Nanobody substitutions against a dynein heavy chain

A tyrosine held in a loop between a glycine and a glutamine is the landmark of this binding site. The target is the cytoplasmic dynein heavy chain from Saccharomyces cerevisiae, part of a motor that moves along microtubules. The binder is a nanobody. No binding was measured: the structures and effects here all come from a structure prediction model.

Target sequence: GSHMKSIQDCEPTILEAQRGVKNIKKQQLTEIRSMVNPPSGVKIVMEAVCAILGYQFSNWRDIQQFIRKDDFIHNIVHYDTTLHMKPQIRKYMEEEFLSDPNFTYETINRASKACGPLYQWVNAQINFSKCLENVDPLRQE

Starting nanobody, the first baseline: DVQLVESGGGLVQPGGSLRLSCAASESISNFLYSAWYRQGPGEQRELVAVILNNGGTDYADSVKGRFTISRDNAKNMVYLLMSNLRPEDTAVYYCNRDAPPPWGQGTQVTVSS

Structure prediction before any mutation:
């Protein structure tokens, strides 16, 4: 590769993002899970989270059912980027979410305080995946 | 939770073919992507093939031109057609959505002369 990096050089942002998601209050999650008509910032970040977790839902009802699962937070925190985040998935995320001018921390966190950490996690996953492409194969481990 | 069950493995001679199947307990039309992985003896699990909801596919270099991933939304099935099999393709094969939940039991493929 053109850049010599280790996996350790890439990890700090993803670890911070994981801690942010762990710290989301249960009451905040319950509020989002009960929304019938979410603000657009809530819907878009949840669409992005679902996409990383392997789903493309077309409506809020399906997203709502998914985020109500007991293992939703666990699956975010324990997501293995090196195994699962393929370049094709990263490109999809960039084209469908990062290109959207409303997909920003300010907009999403204002819509719901619980969604701020989720936005940060989505960005951290994509940036970590990009960083890993620059890791020297002889230094991976 | 979604359940994914692999089948279709077996013993085959070098140069032979097998089709692996992955049965899903929920509609695969909501899966952004589906993937096949394999794990050989003493090896780490490696990606073999991926198919996206839009039909795009990609493959590990070691299987390009020999393996084809596909899906059938009506049957809730994902397939891996393996052709021109080699002894180094011997592995337990797993299907996955490339995200939690946990891995299934997989299906054993053994390529032996």

Residues are numbered sequentially along each chain shown, not by an antibody scheme. The landmark tyrosine is target Y55, flanked by G54 and Q56. Around it lie helical residues including A51, L53, H84, Q88, I89 and Y92. In the starting model, the binder's first loop (CDR1) meets the Y55 loop, its second (CDR2) reaches Q56 and Q88, and its third (CDR3) lies near L53, N75 and H84. Each candidate below changes the current baseline, which is replaced only when a candidate improves on it.

1. Problem: In CDR2, N53S/D58T swaps an amide for a small hydroxyl and an acid for a neutral hydroxyl. What happens to the modelled interaction? Solution: Predicted affinity is about level, and the baseline stays. Binder N53 hydrogen-bonds to target Q56, and S53 does too; D58 hydrogen-bonds to and touches Q88, as does T58. Probably the polar groups of the new side chains are enough to replace the old ones here.

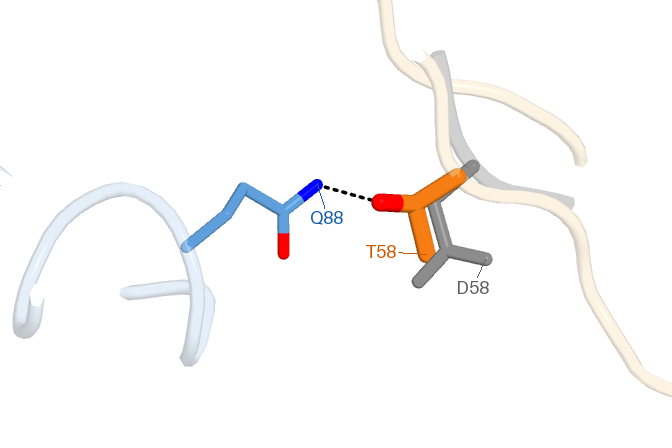
Binder D58T beside target Q88, with the old side chain in gray, the new one in orange and the target in blue. Dashes in these pictures mark polar contacts in a single prediction; the description keeps to bonds found in a majority of the models.

2. Problem: N30D/L32P puts a negative charge and a proline into CDR1. Does the loop tolerate the pair? Solution: Predicted affinity falls steeply, so the baseline is kept. N30 and L32 had backbone-to-backbone hydrogen bonds with target Q56 and G54, and L32 also lay against A51, Y55, Q56 and Y92. The model finds no reliable placement for the candidate. Proline's rigid backbone may disturb this pairing, but the two substitutions are not separated.

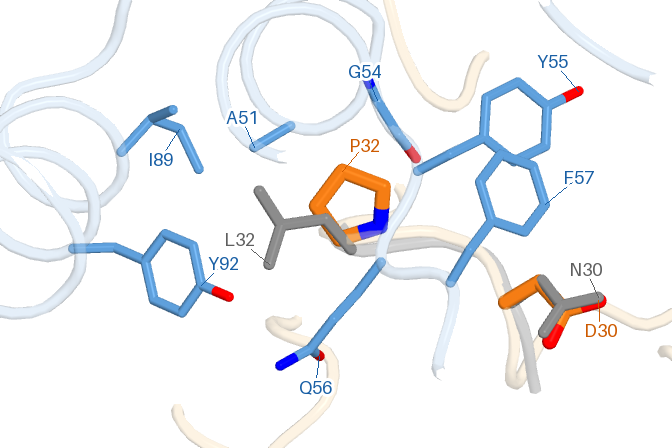
Binder N30D and L32P, laid onto the earlier design's pose, near target residues including G54, Y55, Q56 and Y92.

3. Problem: F31L, also in CDR1, trades an aromatic ring for a smaller nonpolar side chain. Is the ring needed? Solution: The modelled interaction is essentially unchanged, and F31 remains in the baseline. Both F31 and L31 rest against target Y55, while binder L52 gains a contact with I89. A nonpolar side chain of either kind seems to suit the tyrosine.

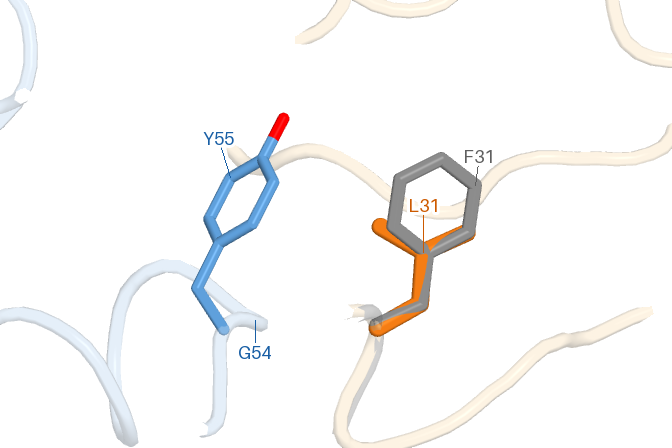
Binder F31L beside target G54 and Y55.

4. Problem: N53L replaces a polar CDR2 side chain with a greasy one. How does the model respond? Solution: It predicts affinity close to the baseline's, which therefore stands. The hydrogen bond from N53 to target Q56 is gone, but L53 lies against the same glutamine. One contact has probably offset the other, since Q56 offers both a polar end and a nonpolar stem.

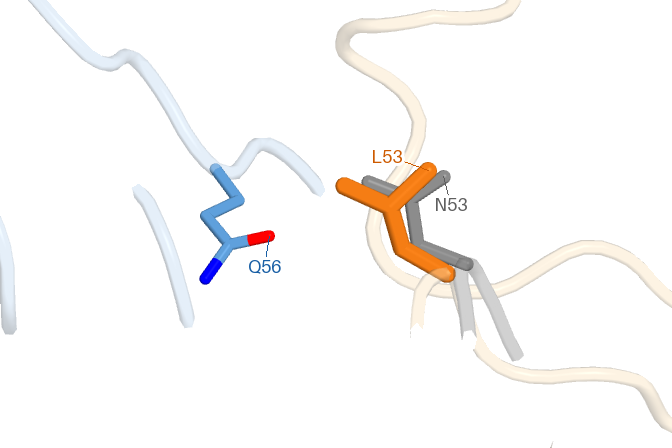
Binder N53L beside target Q56.

5. Problem: F31L/L32I changes two neighbors in CDR1; the second swap keeps the size and greasiness of leucine but moves a branch. Is that a minor change? Solution: No, predicted affinity is lower, and neither substitution is adopted. F31 had touched target Y55, and L32 had touched A51, Y55, Q56 and Y92 while pairing with the backbone of G54. No dependable pose emerges for the pair. F31L alone made no real difference, so suspicion falls on L32I, perhaps because of its altered shape.

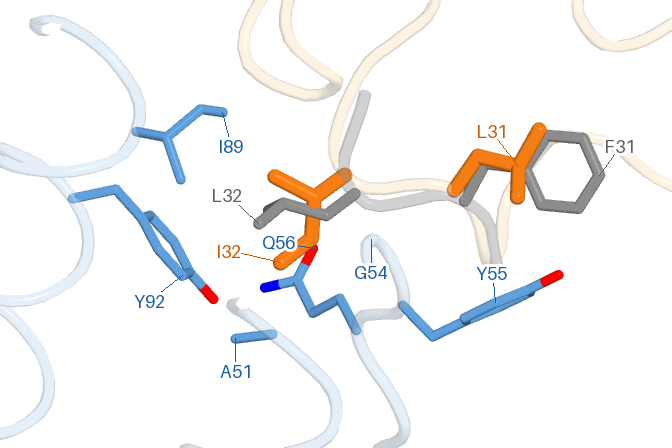
Binder F31L and L32I near target A51, G54, Y55, Q56, I89 and Y92.

6. Problem: P100S puts a small polar residue in place of a CDR3 proline. Does the interface notice? Solution: Hardly: the modelled interaction is about as strong as before, and P100 stays. P100 lay against target N75, whereas S100 makes only light contact with H84. Elsewhere, binder L52 gains I89 and A99 gains L83, which may make up for the loss.

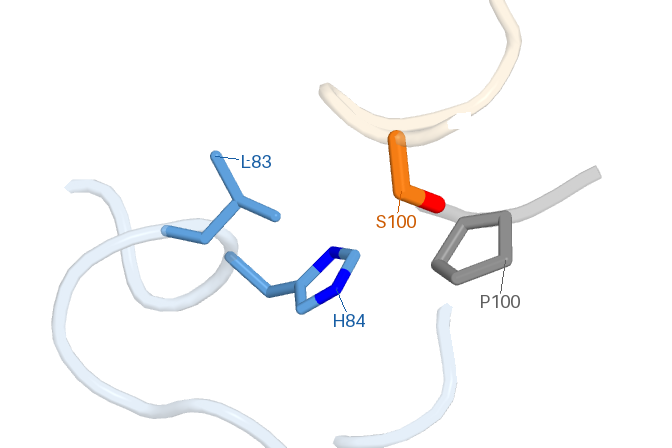
Binder P100S beside target L83 and H84, with the old binder laid onto the new pose.

7. Problem: L32F/P100E brings a larger aromatic side chain into CDR1 and a negative charge into CDR3. What is the combined effect? Solution: The modelled interaction becomes far weaker, and the baseline is untouched. L32 had filled the space by target A51, Y55, Q56 and Y92, and P100 had met N75; the candidate has no trustworthy placement to compare. The phenylalanine may be too large and the acid may be unwelcome, but this result cannot divide the blame.

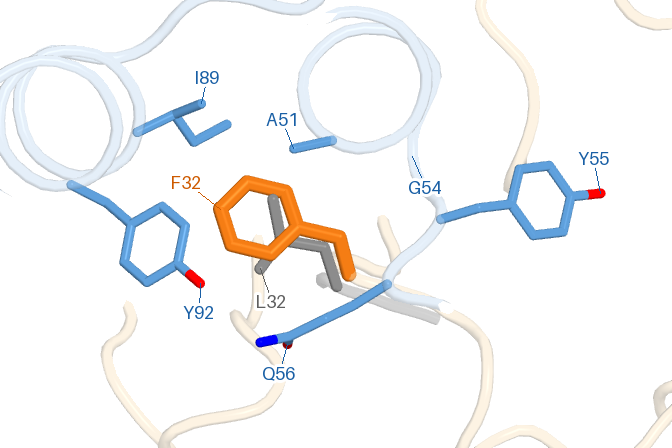
Binder L32F near target A51, G54, Y55, Q56, I89 and Y92.

8. Problem: L32V shortens the CDR1 leucine while keeping it nonpolar. Is greasiness alone sufficient? Solution: It appears not, as predicted affinity drops and L32 is retained. The leucine's contacts with target A51, Y55, Q56 and Y92, and its backbone pairing with G54, have no confident counterpart in the candidate. The shorter side chain probably fills the space less well.

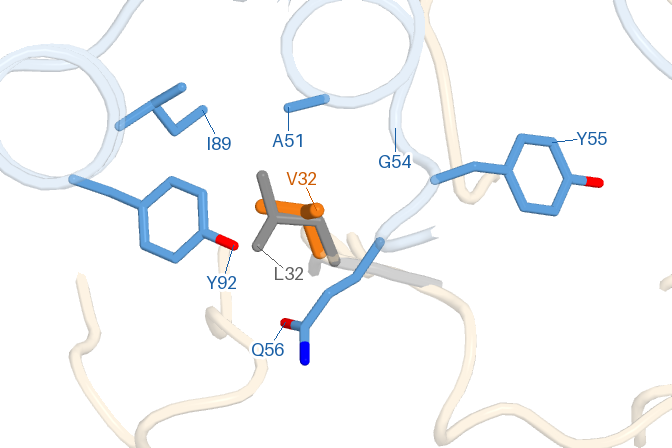
Binder L32V near target A51, G54, Y55, Q56, I89 and Y92.

9. Problem: L32W goes the other way, placing a bulky aromatic side chain at the same CDR1 position. Can the site accommodate it? Solution: The model predicts a large loss of affinity, and the leucine stays in the baseline. Its contacts with target A51, Y55, Q56 and Y92 and its backbone bond to G54 are not replaced by any firmly predicted arrangement. Tryptophan is likely too big for the space that leucine occupies.

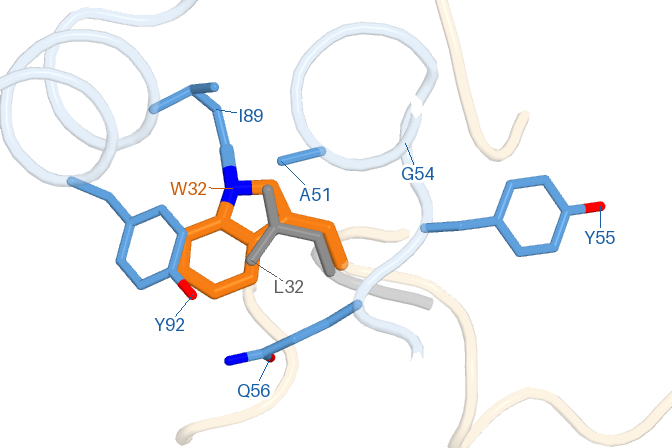
Binder L32W near target A51, G54, Y55, Q56, I89 and Y92.

10. Problem: In CDR3, A99V enlarges a small nonpolar side chain. Does the extra bulk help or hinder? Solution: Predicted affinity rises, and V99 enters the baseline. A99 lay against target L53; V99 makes lighter contacts, but spreads them over L53, G54 and H84, and binder Y33 gains K86. The larger nonpolar surface may be what helps, although the contact changes are modest.

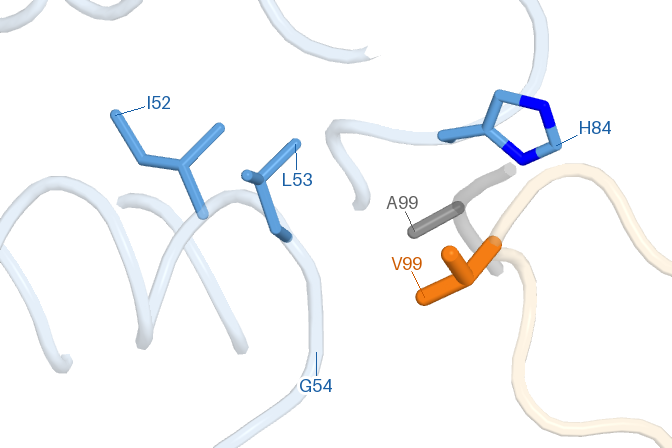
Binder A99V near target I52, L53, G54 and H84.

11. Problem: With V99 in place, F31L/Y33N alters CDR1 twice, the second time exchanging a tyrosine for a small amide. What follows? Solution: The modelled interaction gets much weaker, and both old residues remain. L31 still meets target Y55, but N33 keeps only I89 where Y33 touched K86 and I89. Binder D98 even gains a salt bridge to K86 and contacts with H84, without rescuing the candidate. F31L alone was neutral in an earlier baseline, so the lost tyrosine surface is the likelier cause, though not a proven one.

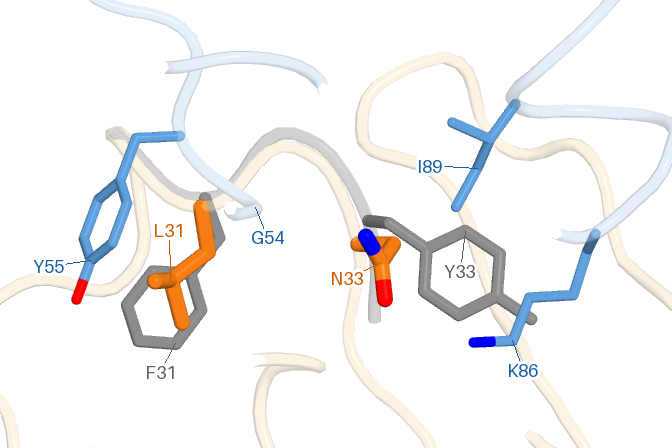
Binder F31L and Y33N near target G54, Y55, K86 and I89.

12. Problem: P100H gives CDR3 a larger, polar aromatic side chain. Is it an asset there? Solution: Predicted affinity is lower, so P100 stays. In this baseline the proline only grazes target H84, while H100 forms a hydrogen bond to N75 and rests against it. On contacts alone the candidate looks richer, so they do not explain the decline.

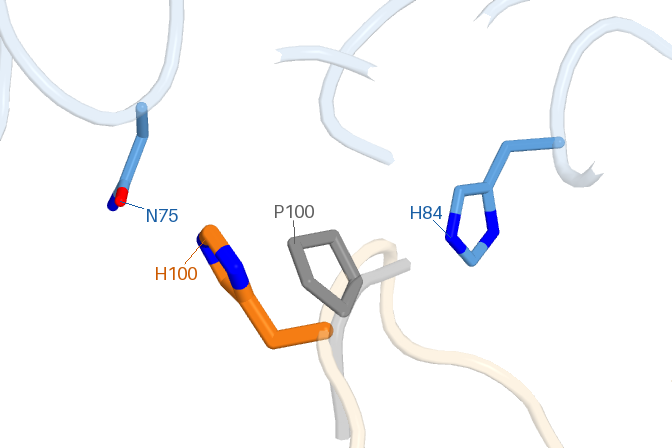
Binder P100H near target N75 and H84.

13. Problem: L32F/D98N pairs a larger CDR1 side chain with the loss of a negative charge in CDR3. Where does the balance fall? Solution: Far below the baseline in predicted affinity; neither substitution is kept. F32 retains leucine's contacts with target A51, G54, Y55, Q56 and Y92, adds I89, and keeps the backbone bond to G54. D98's backbone hydrogen bond to H84 disappears, and N98 leans on Y55 instead. That lost bond may matter, but the effects of the two changes remain entangled.

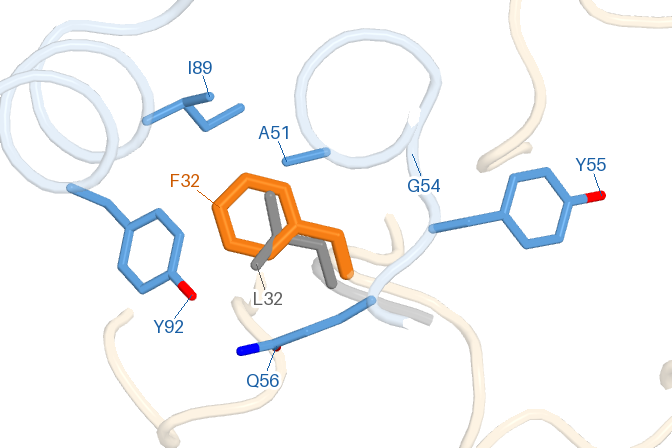
Binder L32F near target A51, G54, Y55, Q56, I89 and Y92.

14. Problem: L32A cuts the CDR1 leucine down to a single methyl group. How much does the rest of the side chain matter? Solution: A great deal, by this model: predicted affinity falls sharply, and L32 stays. The leucine had touched target A51, G54, Y55, Q56 and Y92, and paired with the backbone of G54. The model cannot settle where A32 goes, and the lost nonpolar surface is a plausible reason.

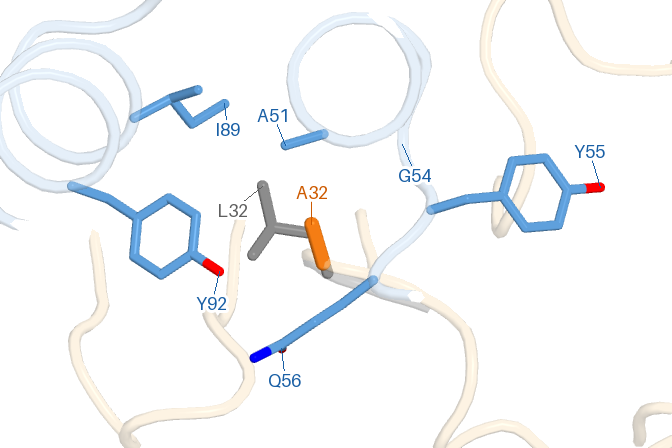
Binder L32A near target A51, G54, Y55, Q56, I89 and Y92.

15. Problem: D98T turns a charged CDR3 residue into a neutral one with a hydroxyl and a methyl. Is the acid worth keeping? Solution: The modelled interaction gets stronger without it, and T98 joins V99 in the baseline. D98's backbone hydrogen bond to target H84 is lost, but T98 rests against Y55, and binder Y37 now hydrogen-bonds to H84 and touches L83 and H84. Contacts from L32 to Y55, Y33 to K86 and D58 to Q88 thin out. Removing the charge may let this residue sit better by the aromatic ring.

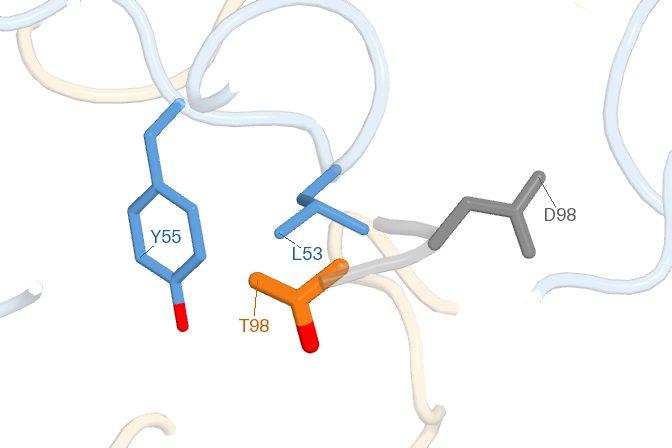
Binder D98T near target L53 and Y55, with the old binder laid onto the new pose.

16. Problem: L52P puts a rigid proline in place of a CDR2 leucine. Does the loop still do its work? Solution: Predicted affinity collapses, and L52 is kept. The leucine lay against target Q88, I89 and Y92; P52 holds no lasting contact with the target. Binder L32 picks up I89, but D58 loses its hydrogen bond to the backbone of Q88. The loss of leucine's nonpolar contacts probably accounts for much of the damage.

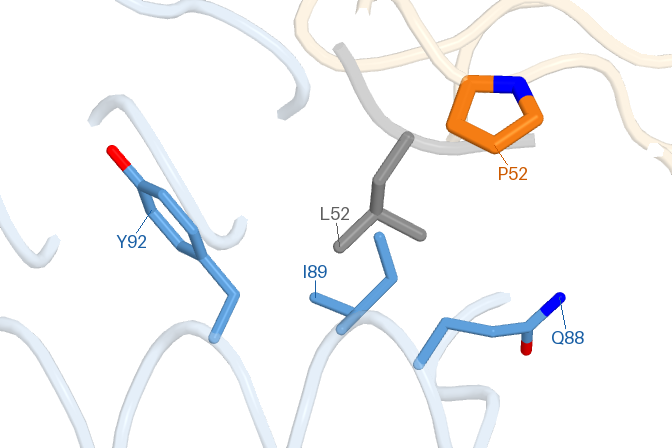
Binder L52P near target Q88, I89 and Y92.

17. Problem: F31Y/G56A adds a hydroxyl to the CDR1 ring and a methyl group to a CDR2 glycine. Do such small additions register? Solution: They do: predicted affinity is higher, and both substitutions enter the baseline. Y31 stays against target Y55, as F31 did, while A56 makes a fuller contact with Q88 than G56 managed. The added methyl may contribute, but the pair was tested only together.

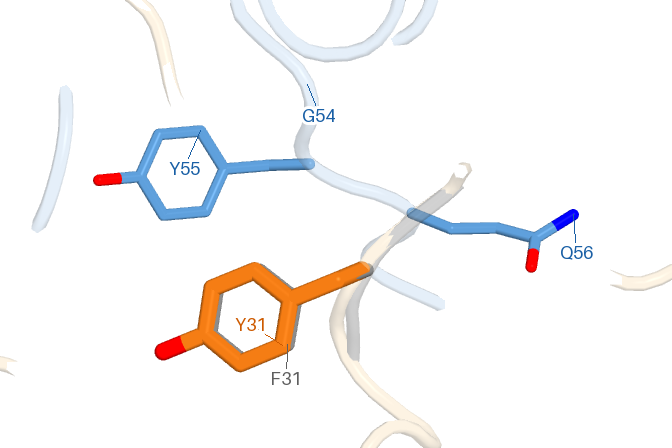
Binder F31Y near target G54, Y55 and Q56.

18. Problem: L32Q keeps roughly the length of the CDR1 leucine but makes its end polar. Can it stand in? Solution: Predicted affinity is far lower, and L32 remains. Yet Q32 touches target A51, G54, Y55, Q56 and Y92, preserves the backbone bond to G54, and adds hydrogen bonds to Y92 and the backbone of Y55. The contact pattern does not account for the loss; a cost for placing a polar group in a largely nonpolar setting is one possibility.

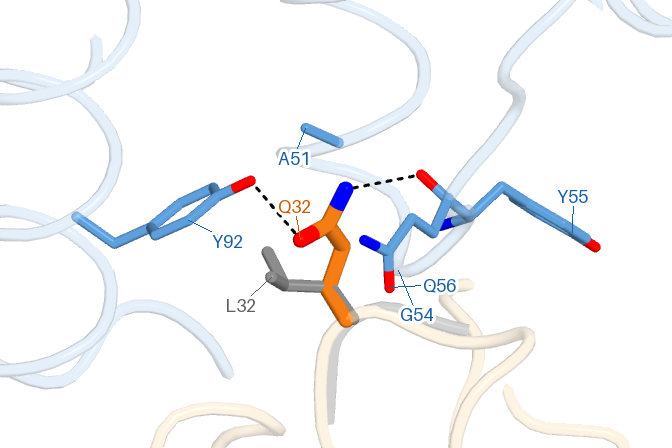
Binder L32Q near target A51, G54, Y55, Q56 and Y92.

The best design is therefore the baseline carrying Y31, A56, T98 and V99, with a predicted affinity far above that of the starting nanobody.

Final design: DVQLVESGGGLVQPGGSLRLSCAASESISNYLYSAWYRQGPGEQRELVAVILNNGATDYADSVKGRFTISRDNAKNMVYLLMSNLRPEDTAVYYCNRTVPPPWGQGTQVTVSS

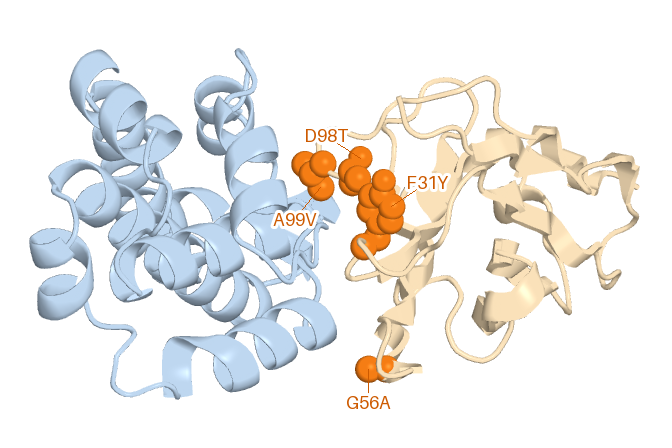
The whole final complex, with the target in pale blue, the binder in pale orange, and the side chains that differ from the start as orange spheres.

What does this target want from a binder? Above all, the predictions favor leucine at binder position 32, against A51, Q56 and Y92 and paired with the backbone of G54. Every candidate that changed it did worse, whether the newcomer was smaller, larger, differently branched or polar, though some carried a second substitution. Leucine at 52, facing Q88, I89 and Y92, also looks important, and proline is to be avoided there.

Beside Y55, position 31 suits a nonpolar or aromatic side chain: leucine matches phenylalanine, and tyrosine appears in the best design, its own share unresolved. Tyrosine at 33 seems worth keeping, with the same caution. In CDR3, the predictions favor valine over alanine at 99, near L53 and H84, and neutral threonine over aspartate at 98, near Y55. Proline at 100 is a sound default; serine was neutral in the earlier baseline, histidine was worse, and glutamate was tried only alongside a change at 32.

CDR2 is more forgiving at 53, where polar or nonpolar side chains can meet Q56. Threonine at 58 was tolerated alongside serine at 53, and alanine at 56 may help against Q88. The wider lesson is that extra hydrogen bonds did not guarantee a better prediction: here, a nonpolar side chain of the right size at the center counted for more.